Student: How can a small protein grip a surface where greasy side chains lie among charged groups and exposed backbone? The target is a GNAT family acetyltransferase from an unclassified Moritella.

Its sequence, possibly a single domain, is: MKLVIGNDPELIGKARKIRHSVFVTEQGIPSQLDSDGLDDGAYHALMTQGDDLVGTARLTLVSPTHATLARVSIMSDFRGQGLSTTLISSLVNKAKELNLNRIEIHAHKNLKHYYESLDFSYIKDAGSVAEHPLIEMHLKLNPE

The starting minibinder is: MSEWERGRREFERALREGTPEEVSRAAEAFLDALPKDSRDELMRHAGGKRDAALRLLAMLFVPPSQ

In silico complex, binder last:
Amino acid sequence: MKLVIGNDPELIGKARKIRHSVFVTEQGIPSQLDSDGLDDGAYHALMTQGDDLVGTARLTLVSPTHATLARVSIMSDFRGQGLSTTLISSLVNKAKELNLNRIEIHAHKNLKHYYESLDFSYIKDAGSVAEHPLIEMHLKLNPE
Amino acid sequence: MSEWERGRREFERALREGTPEEVSRAAEAFLDALPKDSRDELMRHAGGKRDAALRLLAMLFVPPSQ
Repeated sequence: MKLVIGNDPELIGKARKIRHSVFVTEQGIPSQLDSDGLDDGAYHALMTQGDDLVGTARLTLVSPTHATLARVSIMSDFRGQGLSTTLISSLVNKAKELNLNRIEIHAHKNLKHYYESLDFSYIKDAGSVAEHPLIEMHLKLNPE
Repeated sequence: MSEWERGRREFERALREGTPEEVSRAAEAFLDALPKDSRDELMRHAGGKRDAALRLLAMLFVPPSQ
């Protein structure tokens, strides 16, 4: 299992292939919704096994000091192995290398303890989508 | 910028800066702003259930479970 982080066009292209397979083909999300114009300015984690695309996640800079993490997707054959944690942790390390202060996420409320195990902290309720409550969580990257 | 692109940006803004009521309303508006063909396909994957379709749309912005 190989993991790389970067923003070169070939890496982004592979990340977009994974997202197309998961969000568009499997889930039925219209393909134009995945393309939001932020890929070229973001850092992408890409996981492969041999020639197989396995999973990806995206770290998007929203200011010089803050980033968001989204677009976590894993090919169906590789799910249930904790690979989301591996992808997320790799981007947390990248954010430390970039000297960012904070990573911000939105998560389903039932995943609060999962993200707390990754050192994210609950900040506030962030409403709901279809009666599923969402929360905002932050990971502070610069200890004082 | 198309109606659905504007709906996407408003939902993103609401997640970042909005109140819980604004997030819920923006998610509904986003679904309703989709082109008919796209909305129909999403609804088919959602088993015809609007709530399931809204949750599918949120997957772009909210990391899934492991």

Tutor: It has to cover nonpolar patches without stranding polar groups, which need new partners when they lose water. All structures and binding changes here are computed predictions rather than observations. Each mutant is compared with the parent sequence, the best design so far, and its substitutions carry forward only if it comes out ahead.

Student: What happens with P to S at position 20 and F to D at position 30?

Tutor: Predicted affinity is lower. In the parent, binder P20 rests on target G127 and binder F30 on target L33, but the mutant cannot be placed reliably. A charge beside leucine may be costly, though neither substitution is tested alone.

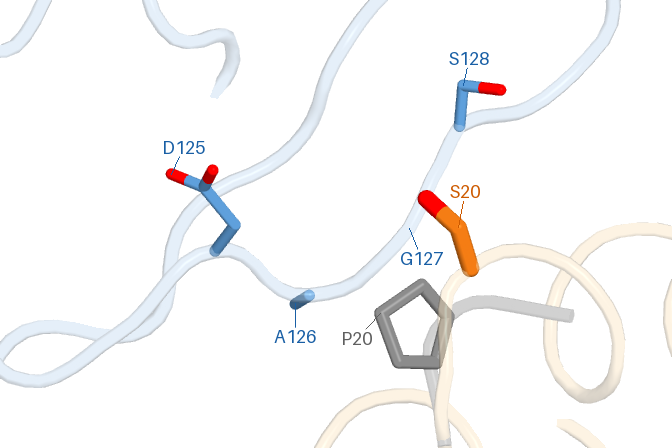
P to S at position 20 near target A126, G127 and S128, with the old side chain gray, the new one orange and target residues blue. Here and below, any dashes link polar atoms that lie close in one sampled model; the text follows the consensus of the predictions, so the two can differ.

Student: And L to Q at position 15 with L to H at position 60?

Tutor: That comes out behind in the prediction. Binder L15 originally lies against target H106, and binder L60 among target F23, I29, L33, D34 and R71. The mutant's pose is uncertain, so a penalty for added polarity is only a guess.

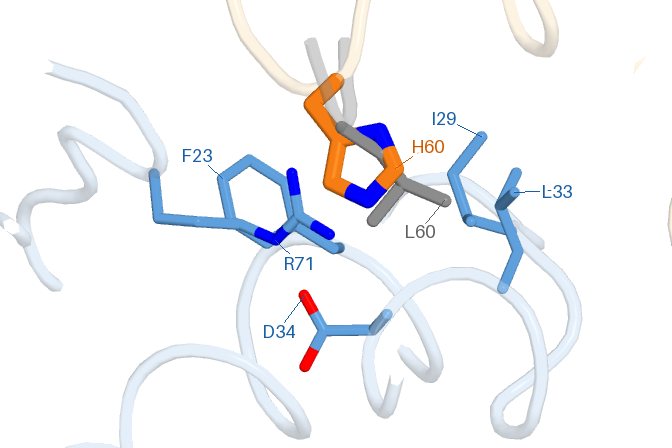
L to H at position 60, with target F23, I29, L33, D34 and R71.

Student: What about S to M at position 38 with E to R at position 41?

Tutor: Predicted affinity is much higher, and this becomes the parent sequence. In helix 3, binder M38 gives up serine's hydrogen bond to target Q32 but packs across target P30, Q32 and L33. Binder E41 only grazes target G28, whereas R41 meets target P30 and hydrogen bonds to the target's V24 backbone. Either substitution, or both, could be responsible.

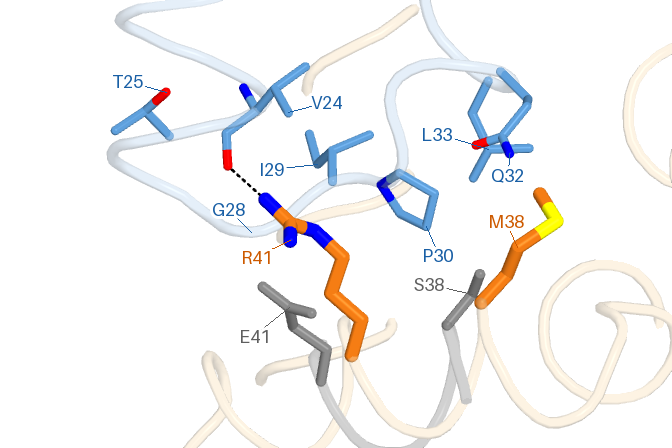
S to M at position 38 and E to R at position 41, with target V24, P30, Q32 and L33.

Student: What does S to P at position 65 do?

Tutor: Predicted affinity is about the same. In the binder's tail, proline settles against target L111, which serine hardly reaches, but the closer contact brings no clear benefit.

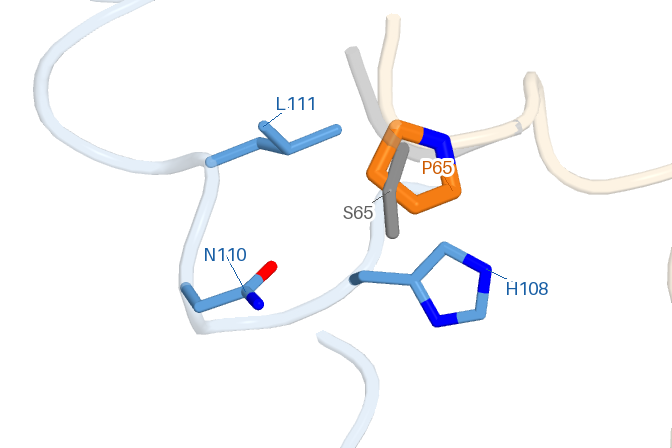
S to P at position 65, with target H108, N110 and L111.

Student: How about L to S at position 60?

Tutor: It comes out far behind in the prediction. This helix 4 residue keeps its backbone hydrogen bond to target R71 but loses its packing against target I29, L33, D34 and R71. Serine is probably too small and polar to fill that space.

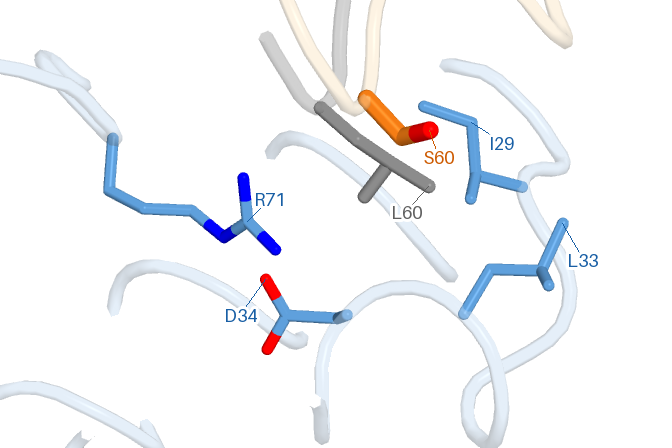
L to S at position 60, with target I29, L33, D34 and R71.

Student: And V to Y at position 62?

Tutor: Predicted affinity is lower. Binder V62, in the tail, sits against target H106, A107, H108 and L134. Tyrosine keeps all but H108, suggesting that its large ring fits less neatly.

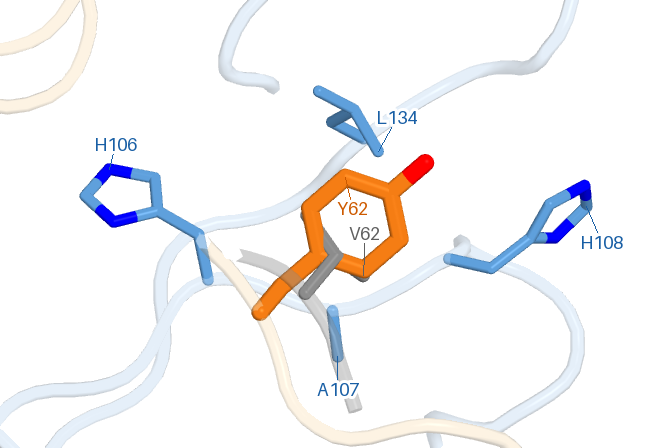
V to Y at position 62, with target H106, A107, H108 and L134.

Student: What follows from R to W at position 8 with M to F at position 59?

Tutor: Much lower predicted affinity. Binder R8, in helix 1, hydrogen bonds to the backbone of target Q32, L33 and S35 and lies against D36, while tryptophan meets only L33. Binder F59 keeps methionine's contacts with target F23 and Q27. The lost bonds are a plausible cause, but the two effects cannot be separated.

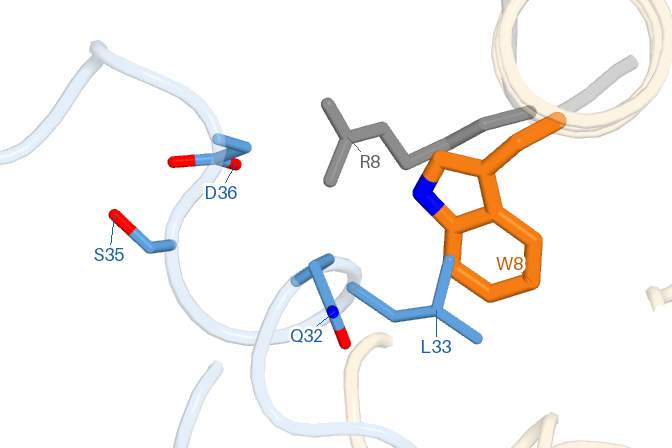
R to W at position 8, with target Q32, L33, S35 and D36.

Student: What about F to L at position 11?

Tutor: The mutant comes out behind in the prediction. Binder F11, in helix 1, covers target V129, while leucine makes no lasting target contact. Both are hydrophobic, so reach seems to matter.

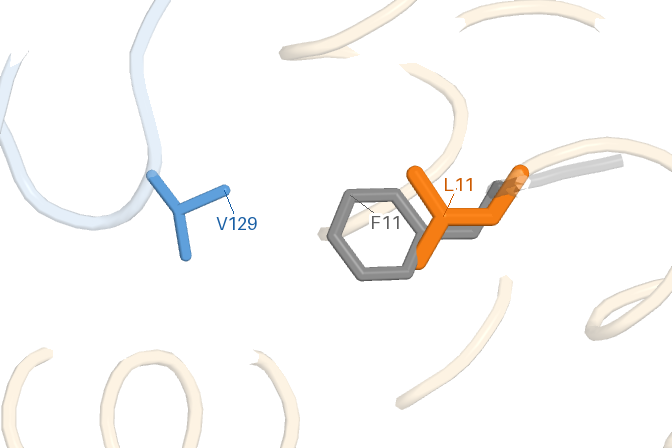
F to L at position 11, with target V129.

Student: And P to K at position 20 with R to Q at position 41?

Tutor: The prediction puts it roughly level with the parent. Binder K20 still meets target G127. Binder Q41 keeps contact with target P30 and bonds to the target backbone at G28 instead of V24, perhaps an even trade.

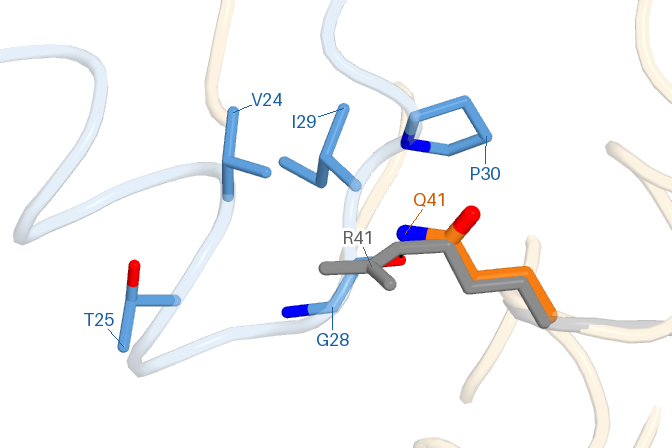
R to Q at position 41, with target V24, G28 and P30.

Student: How does M to Q at position 38 fare with V to Y at position 62?

Tutor: Predicted affinity is far lower. No trustworthy pose shows what replaces the parent's packing around target P30 and H106. The tyrosine alone costs less, which suggests that losing binder M38 adds to the damage.

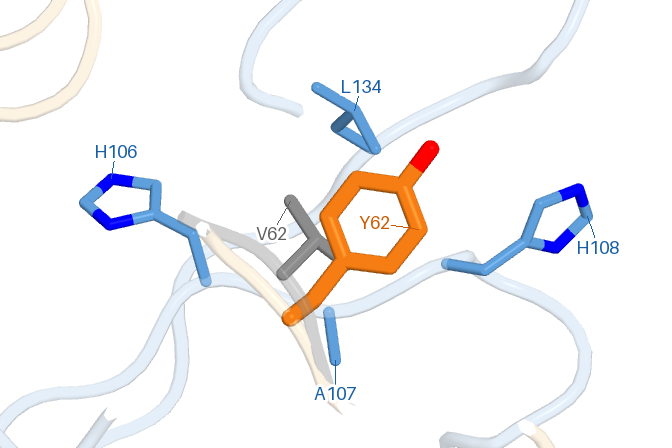
V to Y at position 62, with target H106, A107, H108 and L134.

Student: What about R to I at position 55?

Tutor: Predicted affinity is essentially unchanged. From helix 4, either side chain leans on target A130 and H132, so the positive charge appears dispensable.

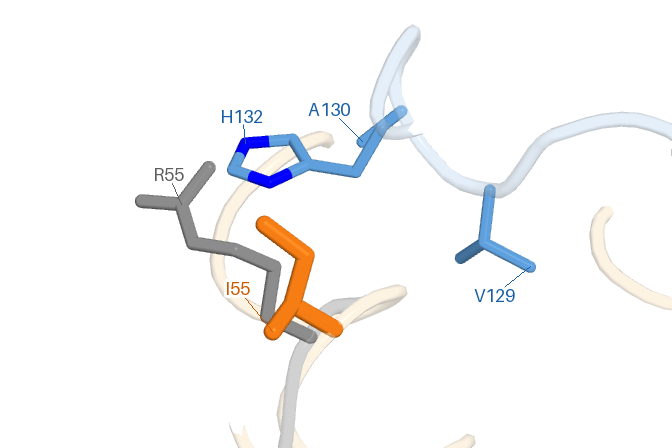
R to I at position 55, with target V129, A130 and H132.

Student: And M to E at position 38?

Tutor: It falls far behind in the prediction. Glutamate retains contact with target P30 but loses Q32 and L33. A carboxylate is costly to remove from water, so this patch likely prefers methionine's long nonpolar chain.

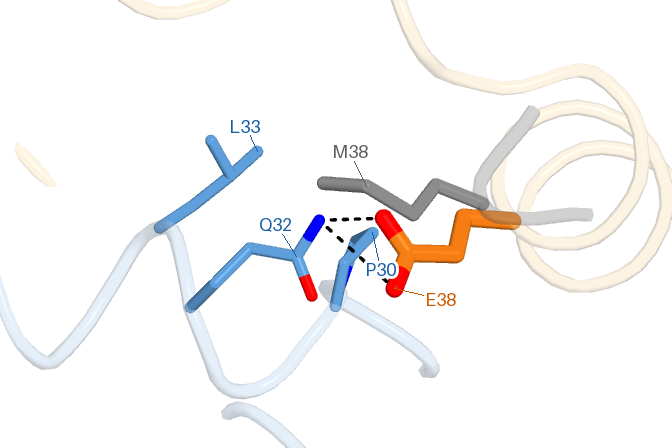
M to E at position 38, with target P30, Q32 and L33.

Student: What does M to E at position 59 do?

Tutor: Predicted affinity is lower. Binder M59, in helix 4, presses against target F23 and Q27, while glutamate only brushes them, along with I29 and H108. A charged group is probably a poor partner for the aromatic ring.

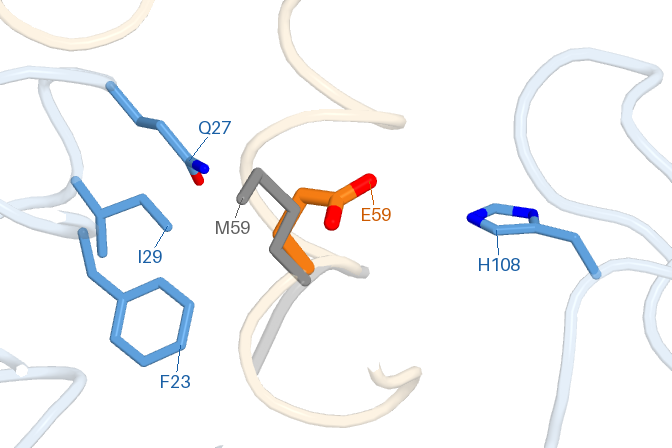
M to E at position 59, with target F23, Q27, I29 and H108.

Student: How about L to H at position 15?

Tutor: The prediction puts it far behind. Binder L15, in helix 1, packs against target H106 and bonds to it through its own backbone. The mutant has no dependable pose to explain the drop, though a preference for a nonpolar side chain would also fit the earlier mutant with glutamine here.

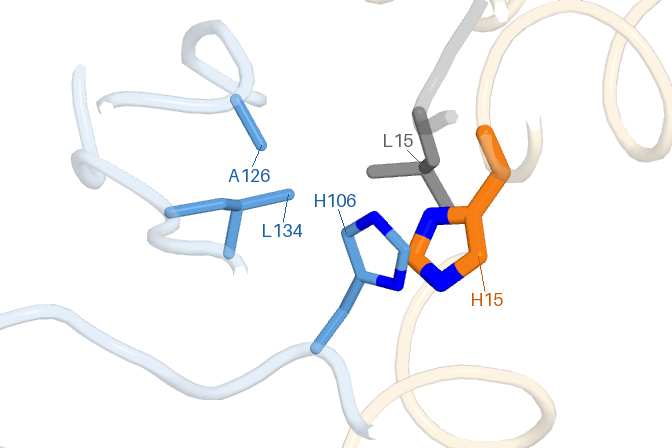
L to H at position 15, with target H106, A126 and L134.

Student: And L to I at position 60?

Tutor: Predicted affinity is lower. Isoleucine keeps target I29, L33 and R71, including the hydrogen bond, and trades D34 for F23. These contacts do not explain the loss. Branching near the backbone may suit the helix or the site less well.

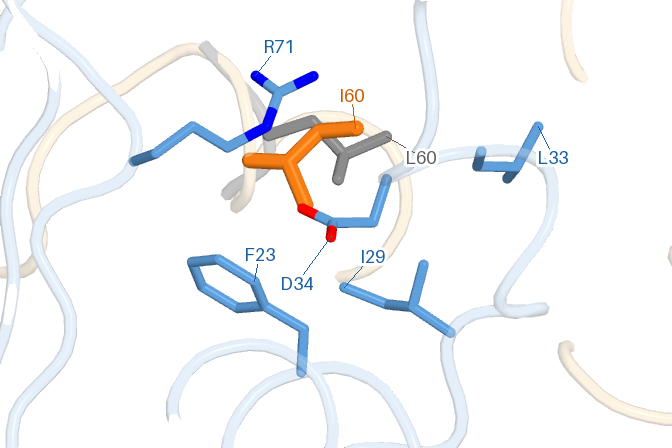
L to I at position 60, with target F23, I29, L33, D34 and R71.

Student: What about P to N at position 63?

Tutor: It comes out ahead in the prediction and becomes the parent sequence. In the tail, binder P63 rests on target V72. Asparagine instead packs against target L69, I105 and Y115, hydrogen bonds to the L69 backbone, and forms a backbone-to-backbone bond with target H106. Proline has neither a backbone NH nor a polar side chain, so the gain plausibly comes from pairing with target groups that it leaves unmet.

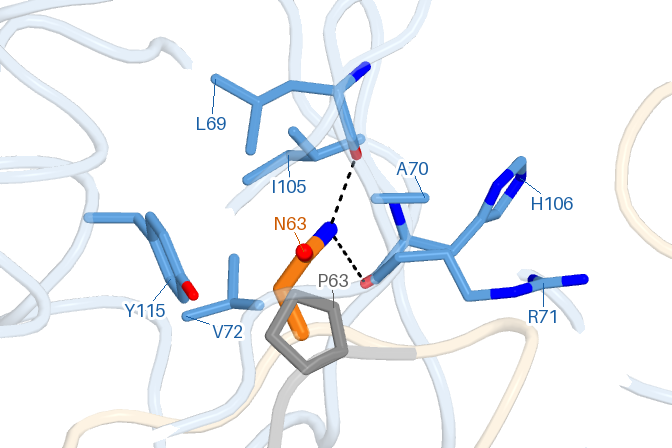
P to N at position 63, with target L69, V72, I105, H106 and Y115.

Student: And R to F at position 55?

Tutor: Predicted affinity stays about level. Phenylalanine keeps contact with target H132 and loses A130, again suggesting a tolerant position.

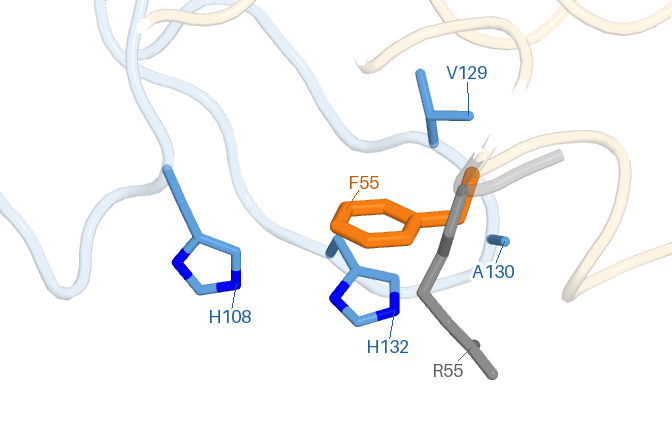
R to F at position 55, with target A130 and H132.

Student: What does S to T at position 24 do?

Tutor: The prediction is close to a tie. In helix 2, serine scarcely meets target S128, while threonine hydrogen bonds to its backbone. That bond may merely replace one with water.

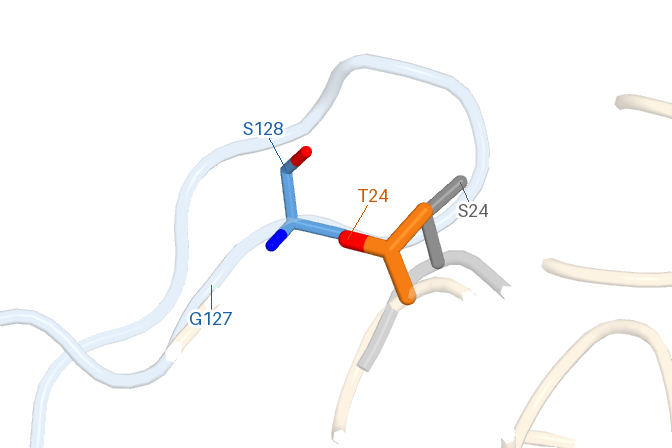
S to T at position 24, with target G127 and S128.

Student: Which design is best overall?

Tutor: The one carrying S to M at position 38, E to R at position 41 and P to N at position 63. Its predicted affinity is much higher than the starting design's, and its interface is modelled with confidence.

Its sequence is: MSEWERGRREFERALREGTPEEVSRAAEAFLDALPKDMRDRLMRHAGGKRDAALRLLAMLFVNPSQ

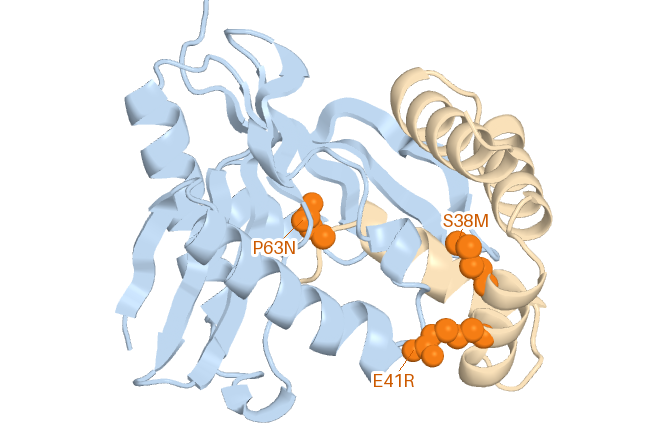
The final complex, with the target pale blue, the binder pale orange and side chains that differ from the start as orange spheres.

Student: So what does this target want from a binder?

Tutor: The predictions favor well-fitted nonpolar side chains on the target's stretch from F23 to L33: methionine at binder positions 38 and 59, and leucine at 60. Elsewhere they favor binder F11 reaching target V129, binder L15 on target H106, and compact binder V62 beside target H108 and L134.

They also favor hydrogen bonds to the target's backbone, most clearly from binder N63. Binder R8 and R41 make such bonds too, although neither is changed alone and glutamine may serve at 41. Binder positions 24, 55 and 65 tolerate the substitutions tried.

The predictions argue against glutamate at binder position 38 or 59, histidine at 15, a shorter side chain at 11, tyrosine at 62, and serine or even isoleucine at 60. At these positions, shape appears to matter alongside hydrophobicity.